# Substitutions in an antibody Fv against YcgZ

The target is the probable two-component-system connector protein YcgZ from Escherichia coli.

Target sequence: MHQNSVTLDSAGAITRYFAKANLHTQQETLGEIVTEILKDGRNLSRKSLCAKLLCRLEHATGEEEQKHYNALIGLLFE

Starting Fv, numbered sequentially along each chain: VH: QVQLVQSGAEVKKPGASVKVSCKASGYDVNTSLVHWVRQAPGQGLEWMGYIFPSLIIIKYNEKFKGKATMTSDTSASTAYMELSSLRSDDTAVYYCARRYIFSRYLDYWGQGTTVTVSS VL: DIVMTQSPSTLSASVGDRVTITCKASQSVYKYLAWYQQKPGKAPKLLISDASTLQSGVPSRFSGSGSGTEFTLTISSLQPDDFATYFCQQYNNLPLTFGQGTKLEIK

Every structure and binding effect described here is computed, not measured.

## Round 1

What do heavy I56D/R104K and light N93D do to the starting design? Predicted affinity is about the same, so the start remains the current lead. In CDR-H2, heavy D56 keeps the hydrogen bond to target K47, which uses the binder's backbone. In CDR-H3, heavy K104 still rests against target L57 but loses arginine's hydrogen bond to it. Light D93, in CDR-L3, only grazes the target.

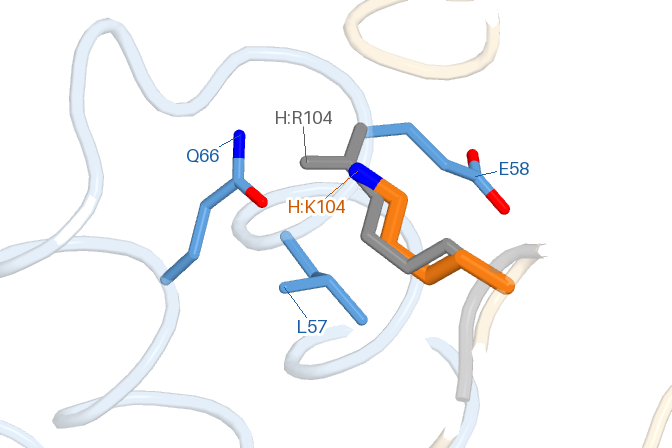
Heavy R104K near target L57, E58 and Q66, with the old side chain gray, the new one orange and target residues blue. Each close-up shows one of several predicted models, with close polar atoms joined by dashes; the description keeps to bonds found in a majority of the models.

## Round 2

What if heavy I56D/R104K comes with light L94H instead? Predicted affinity is higher, and this becomes the current lead. Light H94 keeps leucine's packing against target E58 and adds a hydrogen bond, while heavy K104 now bonds to the backbone of target L57, E58 and A60. Comparison with round 1 points toward the histidine, though it is not tested alone.

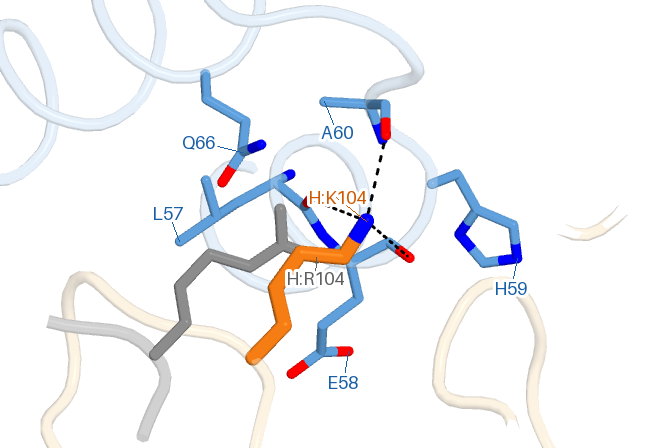
Heavy R104K beside target L57, E58 and A60.

## Round 3

How does the new lead take heavy L55E/K104R with light Y30S? The calculation strongly disfavors them. In the lead, heavy L55 lies against target R46 and C50, and light Y30, in CDR-L1, against target T61. The variant cannot be placed reliably, so its contacts offer no explanation.

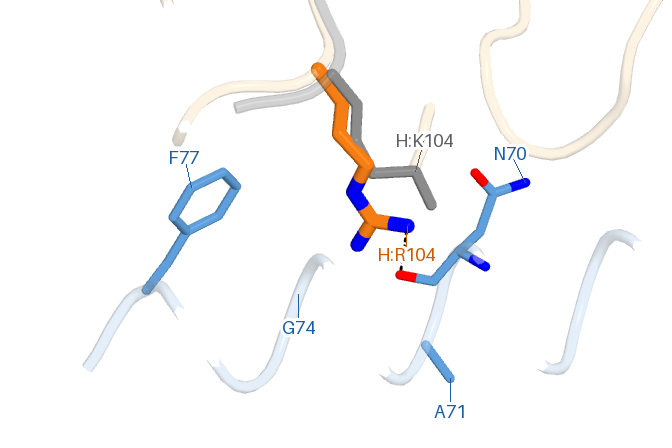
Heavy K104R near target N70, G74 and F77, with the old binder laid onto the new pose.

## Round 4

And heavy K104R alone? Predicted affinity hardly moves, and lysine stays. Arginine bonds to the same backbone at target L57, E58 and A60. Both side chains are long, positive hydrogen-bond donors, which probably makes them interchangeable here.

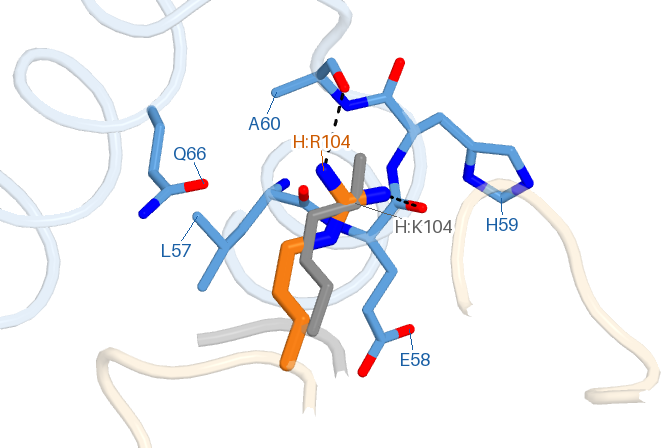
Heavy K104R beside target L57, E58 and A60.

## Round 5

What follows from heavy F52I/I57K/K104G? Predicted affinity is far lower. In CDR-H2, heavy F52 had touched target C50 and F77, and heavy I57 target K47, C50 and A51. The binder shifts, and both replacements meet target C55 instead. Heavy G104, lacking a side chain, holds no lasting contact. No single substitution can be blamed.

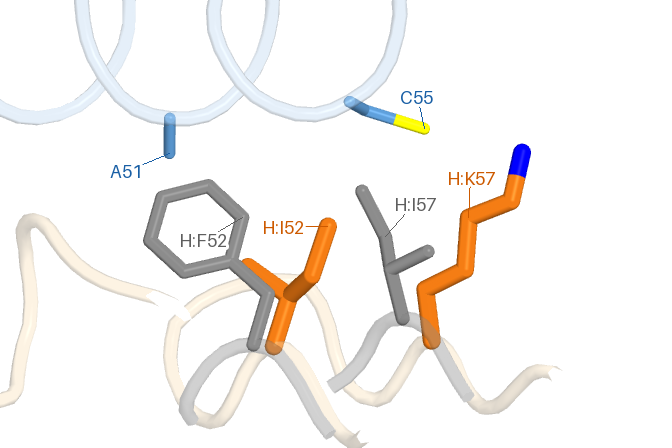
Heavy F52I/I57K near target A51 and C55, with the old binder laid onto the new pose.

## Round 6

Where do heavy F102H/K104S and light Y32N leave us? The calculation is roughly indifferent, and the lead stands. Heavy H102 keeps target G74 but loses N70 and I73. Heavy S104 trades bonds to the target backbone for bonds to Q66 and N70, while light N32 keeps only packing against target Q66. The new contacts may offset the losses.

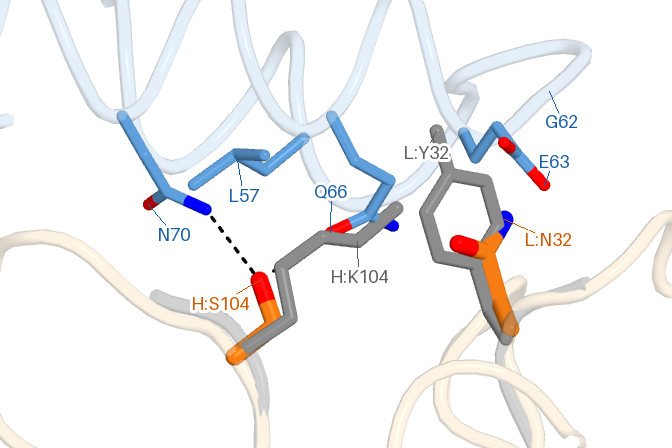
Heavy K104S and light Y32N near target Q66 and N70, with the old binder laid onto the new pose.

## Round 7

What would you expect from heavy L55E/I101M/K104T? The set is computed to be highly unfavorable. Heavy I101 in the lead sits against a hydrophobic patch of target L54, I73 and F77. With no dependable pose for the variant, we cannot say which contacts survive.

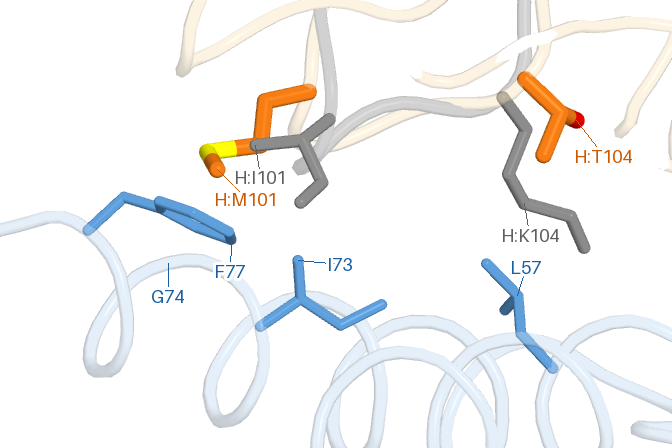
Heavy I101M/K104T near target L57, I73 and F77, with the old binder laid onto the new pose.

## Round 8

How does heavy R99Q fare? Predicted affinity is lower. This CDR-H3 arginine forms a salt bridge with target E58, whereas neutral glutamine makes no stable contact. Losing the charge pair is the likely cost in this background, even though heavy K59 picks up a bridge to the same glutamate.

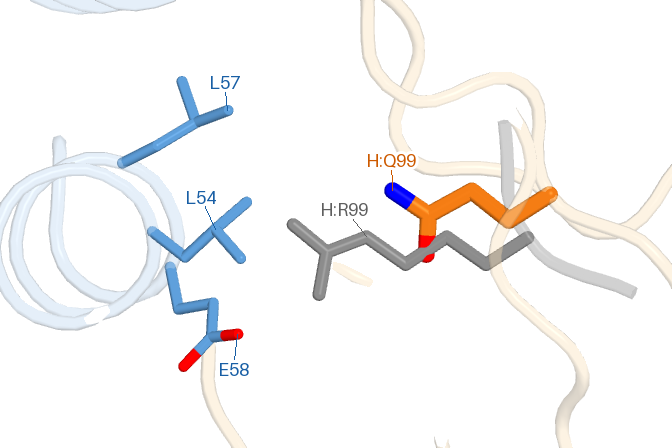
Heavy R99Q beside target L54, L57 and E58.

## Round 9

What does heavy L55E do by itself? It is expected to hurt. Glutamate gains a salt bridge to target R46 and touches K47, but gives up leucine's packing against C50. Heavy Y50 and D56 also lose their hydrogen bonds. The new charge pair apparently does not repay these losses.

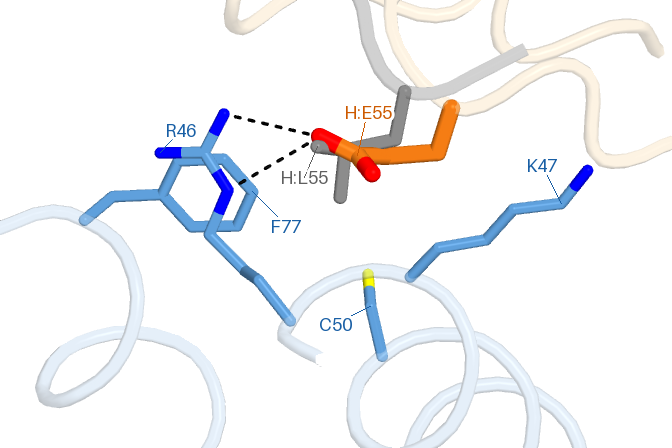
Heavy L55E beside target R46, K47 and C50.

## Round 10

What about heavy R99K/K104T with light Y91S? Predicted affinity is much lower. All three original residues lie near target E58, although light Y91 only brushes it. Disturbing that cluster is a plausible cause, but the variant's placement is too uncertain to tell.

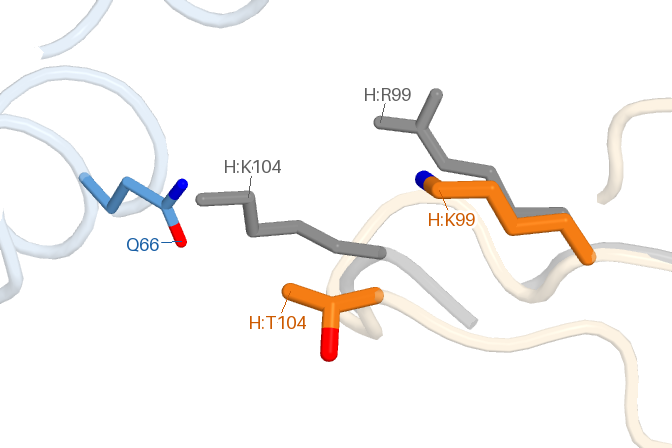
Heavy R99K/K104T near target Q66, with the old binder laid onto the new pose.

## Round 11

Which way do heavy F102W and light Y30T/H94Y move things? They are strongly disfavored by the calculation. The bulkier heavy W102 reaches target F77 but loses N70 and I73. Light T30 touches target G62 in place of T61, and light Y94 lacks histidine's hydrogen bond to target E58. Heavy R99 also loses its salt bridge, so the cost may be shared.

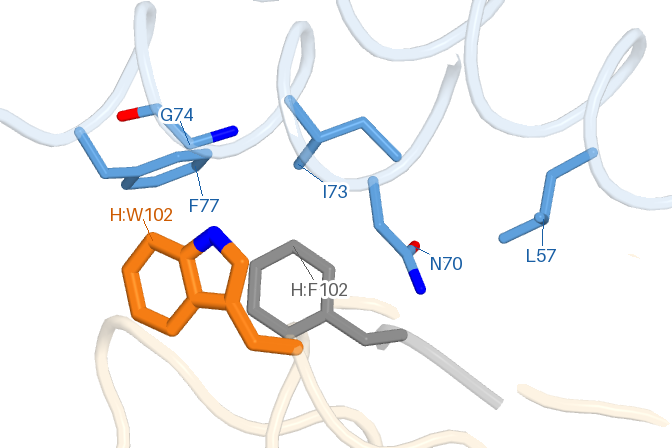
Heavy F102W beside target N70, I73, G74 and F77.

## Round 12

What happens with heavy Y50H/S54E/L55W, all in CDR-H2? The combination is computed to be unfavorable. Heavy W55 spreads onto target K47, L76 and F77, but heavy H50 loses tyrosine's hydrogen bond to target E58, and heavy E54 finds no steady partner. Broader packing seems not to cover the losses.

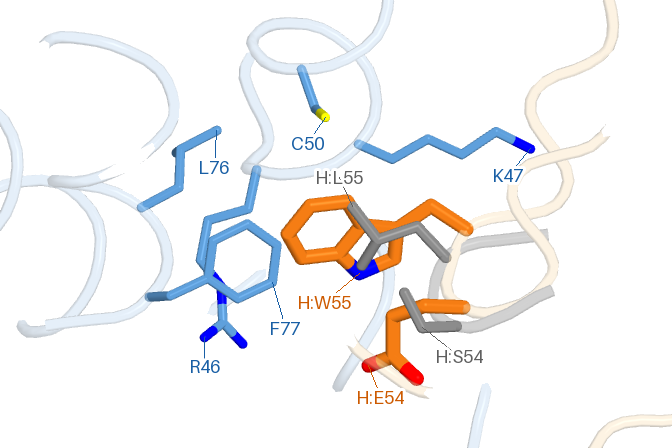
Heavy S54E/L55W near target R46, K47, C50, L76 and F77.

## Round 13

How do heavy N30D and light Y30N/Y32F compare with the lead? Their predicted affinity is lower. Heavy position 30, in CDR-H1, stays marginal, and light N30 gains a bond to the backbone of target T61. Light F32, without a hydroxyl, loses the hydrogen bonds to target A60, G62 and Q66. The heavy R99 salt bridge goes too, leaving the cause unresolved.

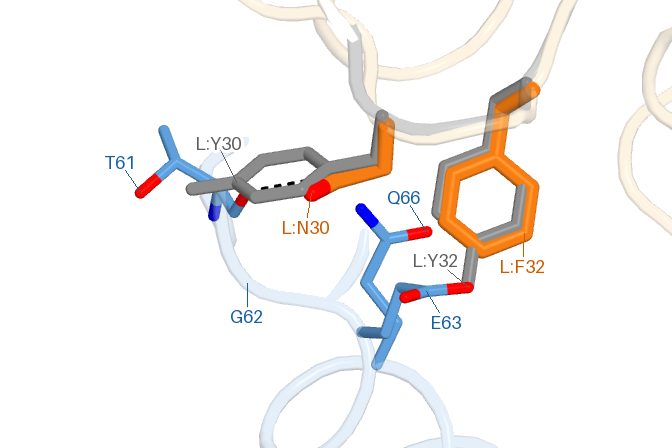
Light Y30N/Y32F near target T61, E63 and Q66, with the old binder laid onto the new pose.

## Round 14

What comes of heavy F52L/L55M with light H94L? Predicted affinity is essentially unchanged, and the lead is kept. Heavy L52 draws back from target C50 and F77, while the flexible heavy M55 touches both, perhaps compensating. Light L94 packs against target E58 without a hydrogen bond, so that bond appears dispensable in this combination.

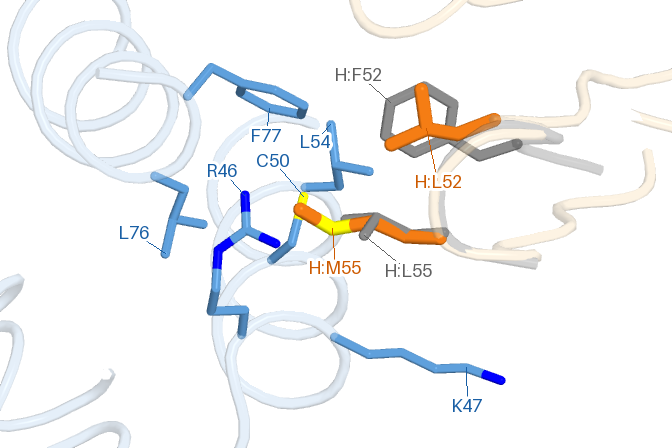
Heavy F52L/L55M near target R46, K47, C50 and F77.

## Round 15

What is the effect of heavy F102Y? It is expected to help slightly, and it joins the current lead. Tyrosine keeps the backbone hydrogen bond to target N70 and the packing against N70, I73 and G74. Heavy K59 gains a salt bridge to target E58, but the ring's own contacts do not explain the gain.

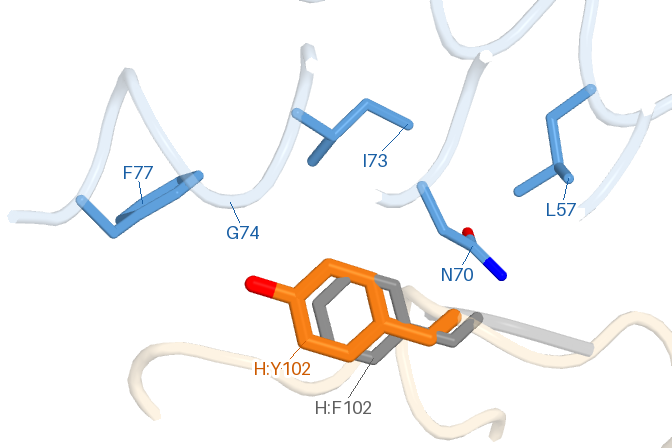
Heavy F102Y beside target N70, I73 and G74.

## Round 16

How does this lead respond to heavy Y102F with light Y32F/H94S? The calculation disfavors the set. Heavy F102 keeps the same contacts, but light F32 loses the hydrogen bond to target Q66, and the small light S94 no longer reaches target E58. These losses probably add to the slight cost of undoing round 15.

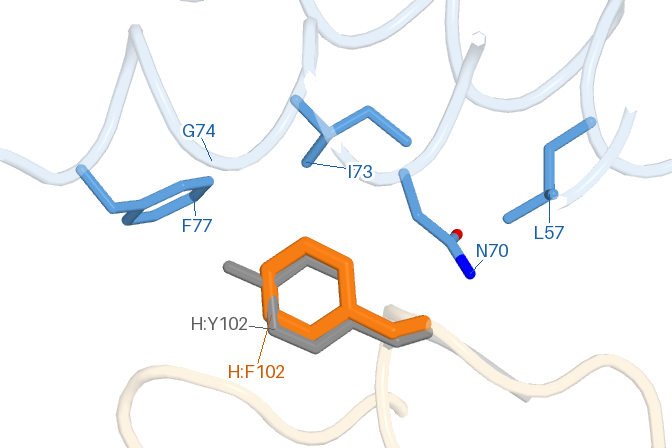
Heavy Y102F beside target N70, I73 and G74.

## Round 17

And heavy F52L with light Y32N/N93D? Predicted affinity is higher, and all three are carried forward. Light D93, at a previously marginal position, now packs against target H59 and hydrogen-bonds to it. Light N32 exchanges contacts with target T61 and Q66 for a bond to the A60 backbone. Heavy L52 loosens its contact with target F77 as heavy T31 gains one. Each substitution appeared earlier in a neutral set, so the benefit may depend on the combination.

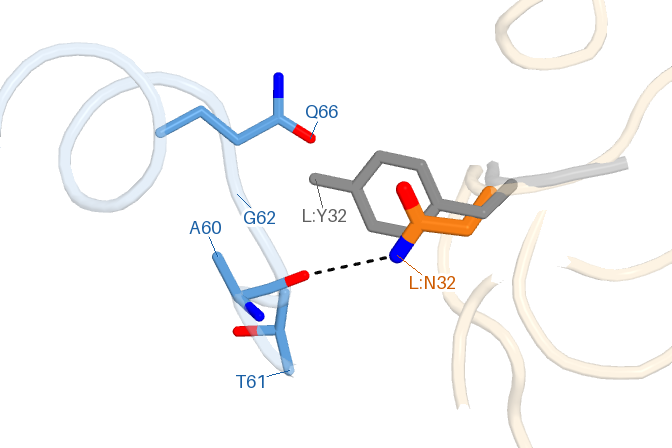
Light Y32N beside target A60, T61, G62 and Q66.

## Round 18

What do you make of heavy R99Q/Y102F/K104R? It is computed to be about neutral, and the lead stays. Heavy Q99 again loses the salt bridge to target E58, and heavy F102 keeps tyrosine's contacts. Heavy R104 adds bonds to target Q66 and the E58 backbone, while heavy K59 and light H94 also bond to that glutamate. These gains may cover the loss that mattered in round 8.

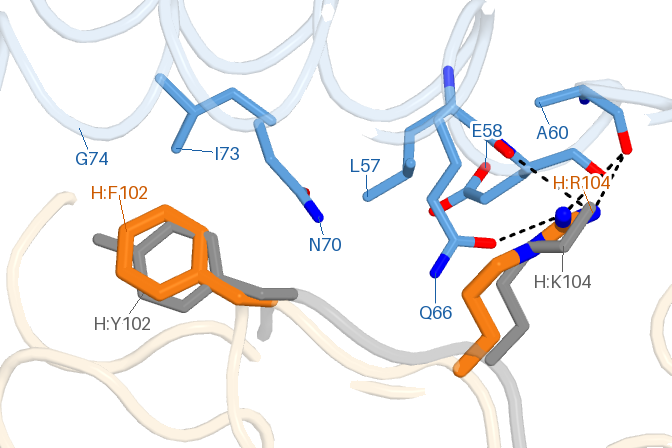
Heavy Y102F/K104R near target L57, E58, A60, Q66 and N70.

## What this target wants from a binder

The best design overall comes from round 17. It carries heavy F52L/I56D/F102Y/R104K and light Y32N/N93D/L94H, with a confidently modelled interface and far higher predicted affinity than the start.

Its sequence: VH: QVQLVQSGAEVKKPGASVKVSCKASGYDVNTSLVHWVRQAPGQGLEWMGYILPSLDIIKYNEKFKGKATMTSDTSASTAYMELSSLRSDDTAVYYCARRYIYSKYLDYWGQGTTVTVSS VL: DIVMTQSPSTLSASVGDRVTITCKASQSVYKNLAWYQQKPGKAPKLLISDASTLQSGVPSRFSGSGSGTEFTLTISSLQPDDFATYFCQQYNDHPLTFGQGTKLEIK

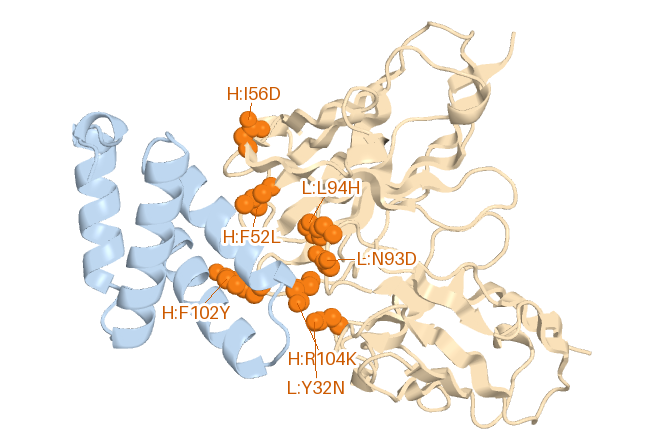
The final complex, with the target pale blue, the binder pale orange and side chains that differ from the start as orange spheres.

The predictions favor hydrophobic side chains against the target's helices: heavy L55 and I57 around target C50, and heavy I101 on target L54, I73 and F77. At heavy 102, they slightly prefer tyrosine to phenylalanine against target N70, I73 and G74.

Around target E58, they favor hydrogen-bond donors and positive charge, supplied by heavy Y50, heavy R99 and light H94, with lysine or arginine at heavy 104 bonding to the nearby backbone. The polar light N32 and D93, favored as part of a set, extend this network to target A60 and H59.

The calculations argue against glutamate at heavy 55, and against removing the charge at heavy 99 without compensation. Tryptophan at heavy 55 or 102, phenylalanine at light 32 and replacements of light Y30 appear only in disfavored combinations, so they call for caution, though none is tested alone.